An antibody Fv designed against a bacterial glutaredoxin

The target was a bacterial glutaredoxin, a small protein of thiol-disulfide exchange. The binding site combined hydrophobic side chains from its strands and helices with exposed backbone and several charged residues.

Target sequence: MAKVVIYTVDYCPYCNKAKKLLKEKCIEFEDHDITANETEGRKQLGEMLGIEGRVSVPQIIINGKHIGGYTDLKALDESGKLDELFNSPTN

Starting Fv: VH: EVQLVESGGGLVQPGGSLRLSCAASGFTFSLYIMHWVRQAPGKGLEWVGWIWALVDQKDYADSVKGRFTISADTSKNTAYLQMNSLRAEDTAVYYCARLFQRKDYWGQGTLVTVSS VL: DIQMTQSPSSLSASVGDRVTITCRASQDVISRFAWYQQKPGKAPKLLIYSASSLQSGVPSRFSGSGSGTDFTLTISSLQPEDFATYYCQQDLFTPSTFGQGTKVEIK

Predicted complex (target, then binder):
């Protein structure tokens, strides 16, 4: 089973769009909501991802691999690659 | 400064067990995805598995699944690779690494030799 | 698993030469693709991520190109410190897989 983590803040429209897309594809995910400690959460996320400067949300990690934000997830879905990750040859 | 130090390698007979440690300093390791990658002598790199303690997730390569277990001790800032039912083909230098798309940090590796 | 096939397996070159190493993935990996350098007795070092993005601190003589299944690492003017083994890696599908390596030797 593929493993999905999404970093979010609760007021972010693209975070909600990303979660909606995952739910529509019946993909389980862990929502790592950083709203309560947003400044530190974004700083830690930027360091983890190797992003200098301001890091945006959402940030989506699938099977331990950084996919990107909502637009990257959507592009992955539109290309059919998102489905391939969950019907992977490793099953 | 980010540092990773592997330890626990050595000579072991087939069917035996060994536990490797990856001690992290300069960062809180449980916030990051930590990988094990191995390299057989004179061969290429092979991903073994990863652990992400923050969200209690881990995964393994099929070649080691059921025999190897990755774990973490957050109080010691240390990850572990428990290797059971070892085979000759598990002979390799084992690296722990903090790998993400844009940055990599590697330990120096620890040699595991599985031989009669 | 996704097979990563590098070409050539080894090459000999002189300081100042332009070196090109290729890698083919058995399936489309988009640009989820990296190049690593490894010197004897040392851990690998990331050179190129996302097929063409240069890692911080890597000299500009290194460049990567390609997408999908065919990828290229180019060293525009080989330096003494560039004699090493180079590995390609796909990181879209689990397990992440590496090419067999290309050893770059002094001619």
């Amino acid at each position: 089973m593929a493993k999905v983590v999404i970093y979010t803040v609760d007021y972010c429209p693209y975070c909600n769009k990303a979660k909606k897309l995952l739910k529509e594809k019946c993909i389980e995910f862990e929502d790592h909501d950083i709203t309560a400690n947003e400044t530190e959460g974004r700083k830690q996320l930027g360091e983890m991802l190797g992003i200098e400067g301001r890091v945006s949300v959402p940030q989506i990690i699938i099977n331990g691999k950084h996919i990107g934000g909502y637009t990257d997830l959507k592009a992955l879905d539109e290309s059919g690659k998102l489905d391939e990750l969950f019907n992977s040859p490793t099953n | 400064e980010v540092q990773l130090v592997e330890s626990g390698g050595g000579l072991v007979q087939p069917g035996g067990s060994l536990r490797l440690s990856c001690a992290a300093s300069g960062f809180t390791f449980s916030l990051y995805i930590m990988h094990w990658v191995r390299q057989a002598p004179g061969k290429g790199l092979e991903w073994v598995g990863w652990i992400w303690a923050l969200v209690d997730q881990k995964d393994y390569a099929d070649s080691v699944k059921g025999r190897f277990t990755i774990s973490a001790d957050t109080s010691k800032n240390t990850a572990y690779l428990q290797m059971n039912s070892l085979r000759a083909e598990d002979t390799a230098v084992y690296y722990c690494a903090r790998l993400f798309q844009r940055k990599d940090y590697w330990g120096q590796g620890t040699l595991v030799t599985v031989s009669s | 698993d996704i097979q990563m096939t590098q070409s050539p397996s080894s090459l000999s070159a002189s300081v100042g030469d332009r070196v090109t190493i290729t890698c083919r993935a058995s399936q489309d990996v988009i640009s989820r693709f990296a190049w690593y350098q490894q010197k004897p007795g040392k851990a690998p070092k990331l050179l190129i991520y996302s097929a063409s993005s240069l890692q911080s601190g890597v000299p500009s003589r290194f460049s990567g190109s390609g997408s999908g299944t065919d990828f290229t690492l180019t060293i525009s003017s080989l330096q003494p410190e560039d004699f090493a083994t180079y590995y390609c890696q796909q990181d879209l599908f689990t397990p992440s897989t590496f090419g067999q390596g290309t050893k770059v030797e002094i001619k």

Numbering is sequential along each chain. Every structure and change in binding described here was computed from a predicted interface, and none was measured.

At the start, heavy-chain Trp52 lay against target Val5, Tyr7, Met48 and Ile61, while light-chain Asp91 and Asp28 formed salt bridges with target Lys65 and Lys81, respectively. Each round altered the incumbent, the best design so far.

In round 1, the variant with heavy-chain p.Leu31Arg and p.Phe100Leu and light-chain p.Arg32Tyr was predicted to bind more strongly, and it became the incumbent. Heavy-chain Arg31 rested on target Gln44, and heavy-chain Leu100 kept target Met48 and Leu49 but gave up Ile61 and His66. Light-chain Tyr32 traded a hydrogen bond to the backbone of target His66 for one to that of Ile67, where it also packed, and light-chain Leu92 gained target Leu76. Tyrosine may suit a spot offering both backbone and hydrophobic surface, but no single substitution could be credited.

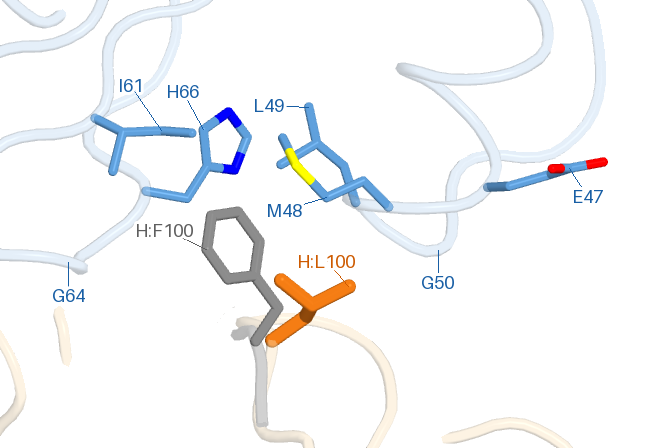
Heavy-chain p.Phe100Leu, with the old side chain gray, the new one orange, and target residues including Met48, Leu49, Ile61 and His66 blue. Dashes in these pictures mark polar contacts in a single prediction; the text goes by what most predictions agree on, which may be fewer bonds.

Round 2 placed p.Asp91Glu and p.Ser96Leu on the light chain, and predicted binding went far down against the incumbent. Asp91 had paired with target Lys65, which Ser96 only grazed. The variant could not be placed reliably, so crowding by two larger side chains was only a guess. Neither was kept.

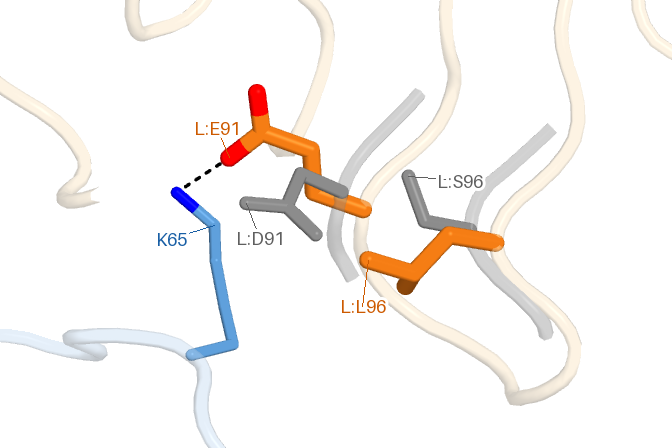
Light-chain p.Asp91Glu and p.Ser96Leu with target Lys65.

With heavy-chain p.Gln57Asp in round 3, modelled affinity fell steeply, and glutamine stayed. Both side chains lay against target Lys3, so the contacts did not explain the loss. An acid beside a lysine looks attractive, but no salt bridge appeared.

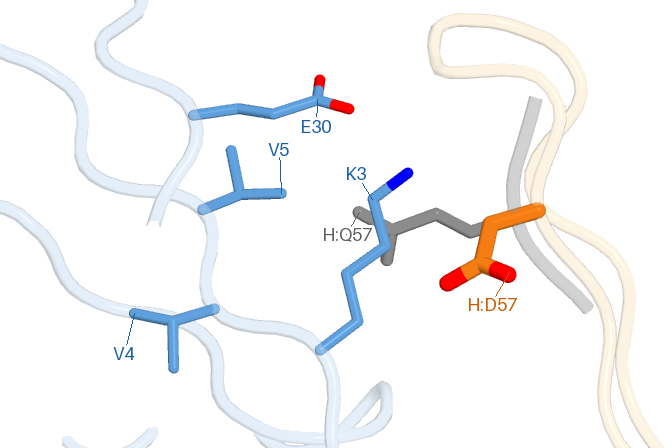
Heavy-chain p.Gln57Asp with target Lys3, Val5 and Glu30.

In round 4's light-chain p.Asp91Asn variant, predicted recognition of the target was essentially intact. Asparagine, similar in size to aspartate but neutral, lost the salt bridge to target Lys65 while still packing against it. Fit therefore seemed more important here than charge. With no gain, Asp91 remained.

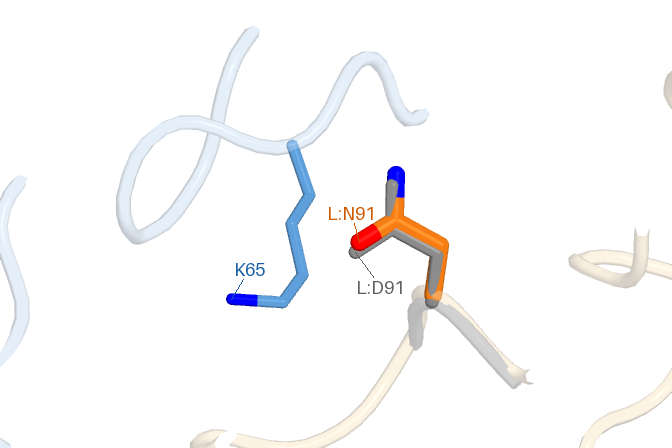
Light-chain p.Asp91Asn with target Lys65.

Heavy-chain p.Leu100Val, applied in round 5, yielded a binder computed to be about equivalent to the incumbent, and was not adopted. The shorter valine retained target Leu49 but lost Met48, while heavy-chain Tyr32 picked up target Glu47, perhaps in compensation.

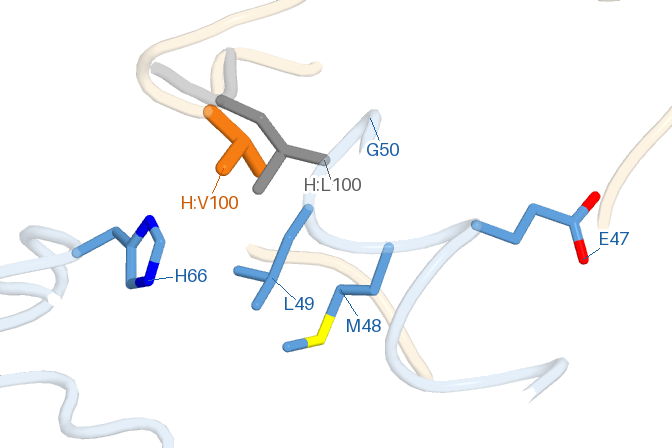
Heavy-chain p.Leu100Val with target Glu47, Met48 and Leu49.

The heavy-chain p.Tyr32Phe variant of round 6 was expected to bind more strongly, and it became the incumbent. Tyrosine had been resting on target Met48 alone, whereas phenylalanine covered Glu47 too. The hydroxyl had no hydrogen bond to the target at this stage, and removing it may have let the ring settle better against the helix.

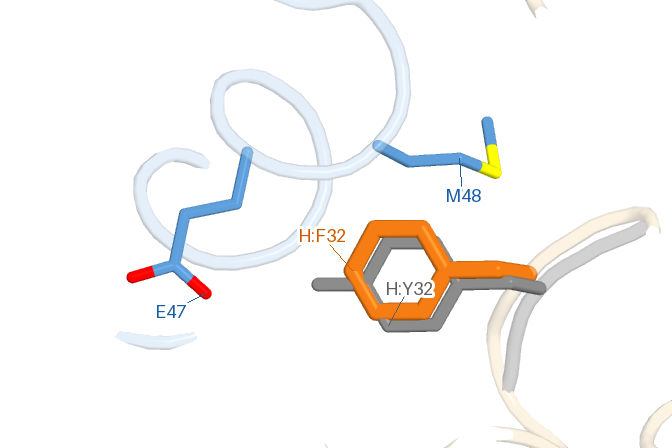
Heavy-chain p.Tyr32Phe with target Glu47 and Met48.

Round 7 put p.Ile33Leu on the heavy chain, and modelled binding went down, so isoleucine stayed. Both isomers touched target Gly64, and heavy-chain Val55 and Gln101 even gained packing on target His32 and His66, respectively. The contacts left this decline unexplained.

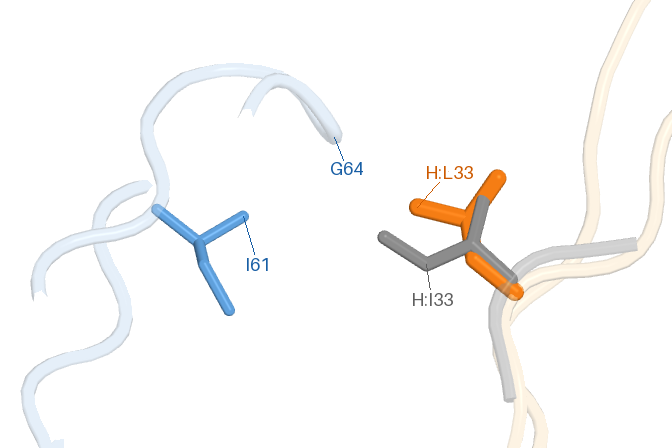
Heavy-chain p.Ile33Leu with target Ile61 and Gly64.

With heavy-chain p.Val55Ala in round 8, predicted affinity fell. Valine had sat against target Val5 and Glu30, which alanine scarcely reached. Light-chain Thr94 gained a hydrogen bond to target Lys65, but light-chain Leu92 lost target Leu76. A lone methyl group was probably too small to cover these strands, and valine was retained.

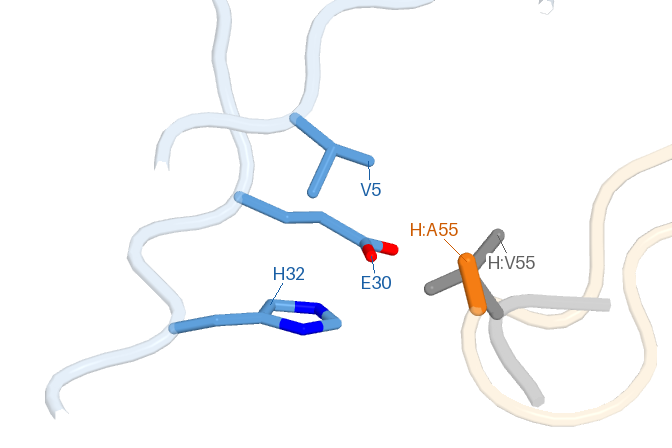
Heavy-chain p.Val55Ala with target Val5, Glu30 and His32.

In round 9's light-chain p.Ile30Ala variant, computed recognition was better, and the substitution was carried forward. Isoleucine had only brushed target Leu76 and Lys81, and alanine brushed just Lys81. Meanwhile, light-chain Asp28 regained its salt bridge to that lysine, and heavy-chain Trp50 gained a hydrogen bond to the backbone of target Asn63. Trimming bulk that did little may have let other residues sit better.

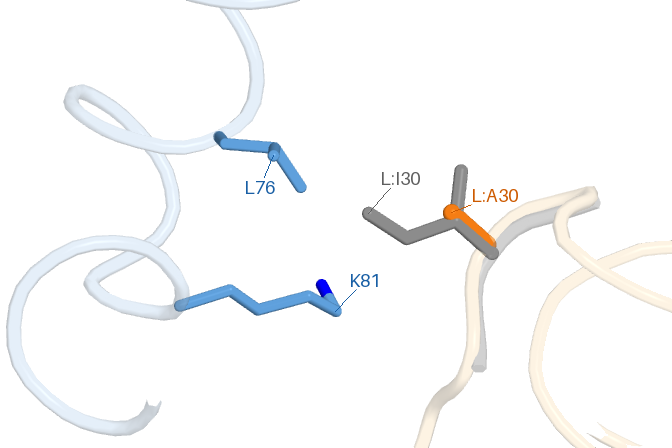
Light-chain p.Ile30Ala with target Leu76 and Lys81.

Heavy-chain p.Asp59Glu and light-chain p.Leu92Ile, applied in round 10, yielded a predicted looser binder and were dropped. Heavy-chain position 59 merely exchanged a faint contact with target Lys3 for one with Thr90. Light-chain Leu92 had packed against target Leu76 and Leu85, whereas isoleucine only skimmed them, Lys65 and Ile67. Branching nearer the backbone may have spoiled that fit, though the two substitutions were not separated.

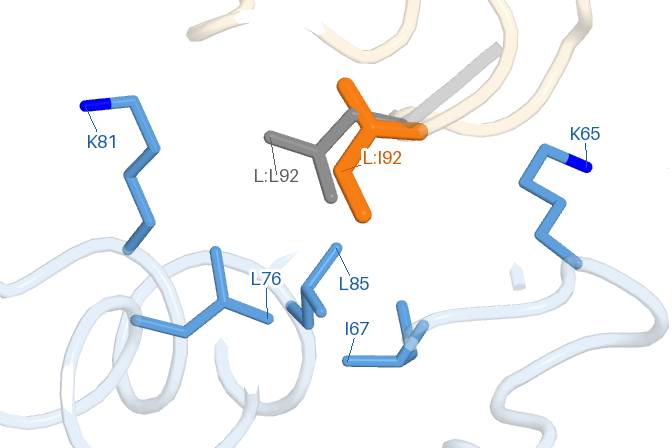
Light-chain p.Leu92Ile with target Lys65, Ile67, Leu76 and Leu85.

In round 11, the variant with heavy-chain p.Arg31Ala and p.Gln101Ser was predicted to bind more strongly, and it became the incumbent. Ala31 gave up arginine's salt bridge to target Glu47 and only grazed Gln44 and Met48, but heavy-chain Arg98 took over the bridge. Ser101 preserved a hydrogen bond to target His66 and added packing there and on Leu49. Heavy-chain Arg102 gained a backbone-to-backbone hydrogen bond with target Leu49, and heavy-chain Leu54 met target His32. Together, the smaller side chains may have allowed a closer approach.

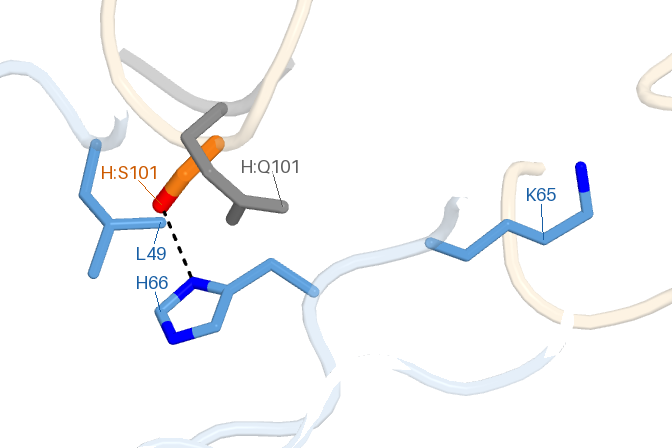
Heavy-chain p.Gln101Ser with target Leu49, Lys65 and His66.

Round 12 introduced heavy-chain p.Leu54Phe and light-chain p.Leu92Tyr, and computed binding went far down against the incumbent. The first leucine had contacted target His32, and the second Leu76 and Leu85. No dependable arrangement of the complex emerged. One or both rings may have been too bulky, and the leucines stayed.

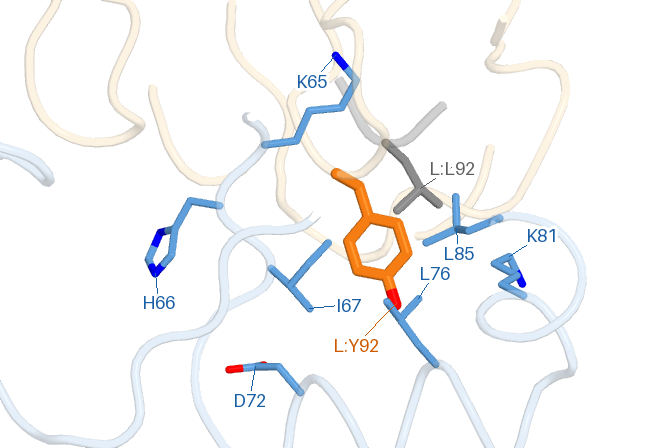
Light-chain p.Leu92Tyr, overlaid on the earlier design's pose, with target Ile67, Leu76 and Leu85.

With heavy-chain p.Phe32Leu in round 13, expected affinity fell, and phenylalanine was kept. Leucine made no lasting contact where the ring had covered target Glu47 and Met48. Despite some gains elsewhere, heavy-chain Trp50 lost its hydrogen bond to target Asn63, and heavy-chain Trp52 and Val55 lost target Tyr7 and Val5, respectively. The ring seemed to help seat the wider interface.

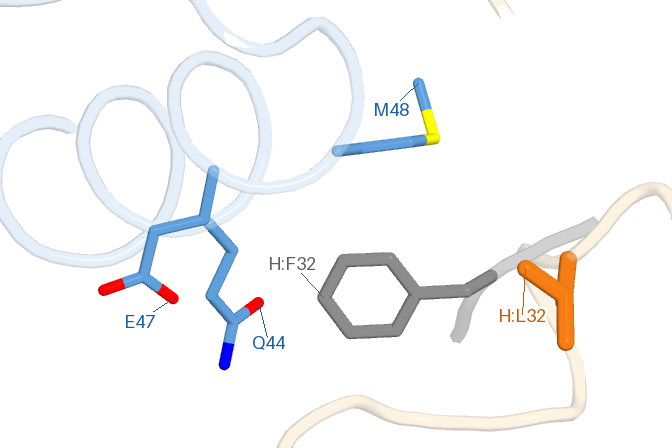
Heavy-chain p.Phe32Leu with target Gln44, Glu47 and Met48.

In round 14's light-chain p.Asp91Ser variant, predicted recognition was much poorer, and the incumbent stood. Serine lost the salt bridge and hardly reached target Lys65. Because neutral asparagine had been tolerated, lost packing was a likelier cause than lost charge alone.

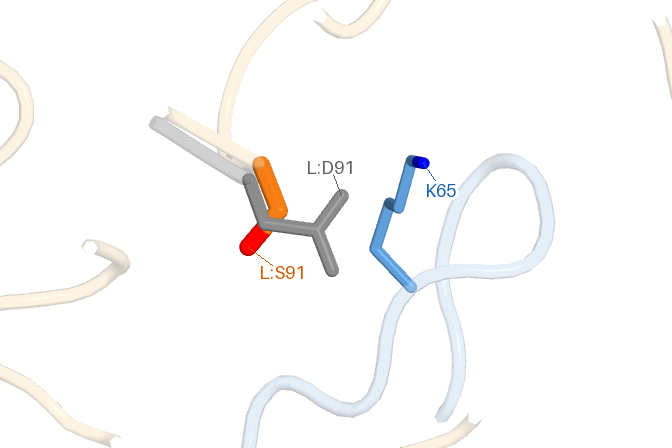
Light-chain p.Asp91Ser with target Lys65.

Heavy-chain p.Lys58Leu and p.Leu100Trp, applied in round 15, yielded a binder modelled as far looser and were discarded. Position 58 lost its backbone hydrogen bond to target Lys3. Leu100 had by now spanned target Met48, Leu49, Lys65 and His66, whereas tryptophan met only Met48 and Ile61. Heavy-chain Trp50 also lost its hydrogen bond to target Asn63, and heavy-chain Arg98 its bridge to target Glu47. The large indole may have disturbed the fit, but either substitution could have been responsible.

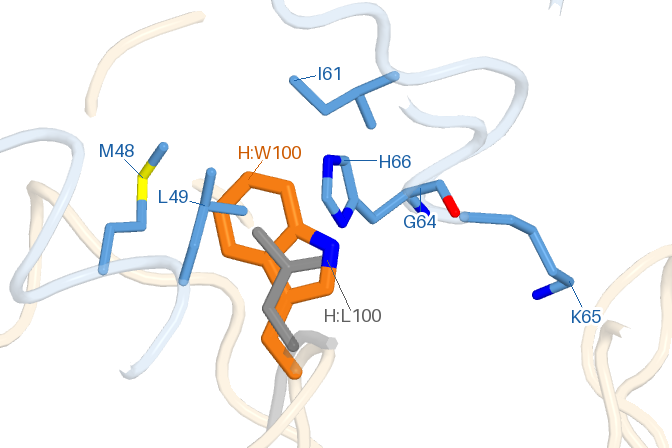
Heavy-chain p.Leu100Trp with target Met48, Leu49, Ile61 and His66.

In round 16, the variant with heavy-chain p.Phe32Met and p.Ile33Val and light-chain p.Asp28Glu was predicted to bind far less strongly, and it was set aside. The Fv shifted on the target. Heavy-chain Met32 reached target Met48, Leu49 and Ile61 but left Glu47, heavy-chain Val33 kept target Gly64, and light-chain Glu28 lost the bridge to target Lys81. Heavy-chain Trp50 lost target Gly64 and its hydrogen bond to Asn63, while heavy-chain Trp52 exchanged target Tyr7 for Lys3 and Asn63. The rearrangement probably mattered, though it could not be assigned to one substitution.

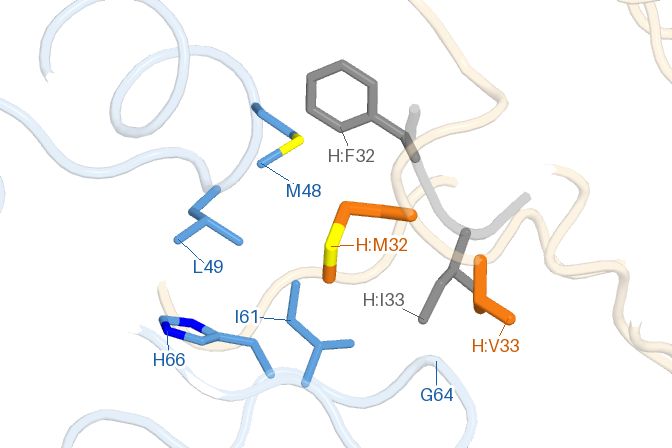
Heavy-chain p.Phe32Met and p.Ile33Val, with the old binder overlaid on the new pose, beside target Met48, Leu49, Ile61 and Gly64.

The best design overall came from round 11, with a confidently modelled interface and predicted binding far stronger than at the start. Relative to the starting Fv, it carried heavy-chain p.Leu31Ala, p.Tyr32Phe, p.Phe100Leu and p.Gln101Ser, and light-chain p.Ile30Ala and p.Arg32Tyr.

Final Fv: VH: EVQLVESGGGLVQPGGSLRLSCAASGFTFSAFIMHWVRQAPGKGLEWVGWIWALVDQKDYADSVKGRFTISADTSKNTAYLQMNSLRAEDTAVYYCARLLSRKDYWGQGTLVTVSS VL: DIQMTQSPSSLSASVGDRVTITCRASQDVASYFAWYQQKPGKAPKLLIYSASSLQSGVPSRFSGSGSGTDFTLTISSLQPEDFATYYCQQDLFTPSTFGQGTKVEIK

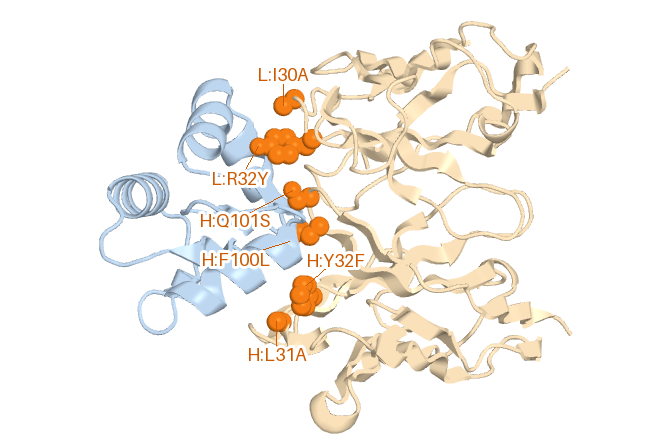
The whole final complex, with the target pale blue, the binder pale orange, and side chains differing from the start as orange spheres.

On the heavy chain, the predictions favored hydrophobic cover around target Met48 and Leu49, with phenylalanine at 32 and a moderate aliphatic side chain at 100. They also favored Ile33 at target Gly64, Val55 at target Val5, Gln57 at target Lys3, and small residues at 31 and 101 as a pair. Heavy-chain Trp50, Trp52, Arg98 and Arg102 supplied further packing and polar bonds but were never varied.

On the light chain, the favored design had an aspartate-sized side chain at 91 against target Lys65, Leu92 on target Leu76 and Leu85, Tyr32 at target Ile67, and a small residue at 30 near the bridge from Asp28 to target Lys81. The predictions argued against aspartate at heavy-chain 57, removing the ring at heavy-chain 32, and shrinking heavy-chain 55 or light-chain 91. Less certainly, since these came only in combinations, they disfavored aromatic bulk at heavy-chain 54 and 100 and light-chain 92.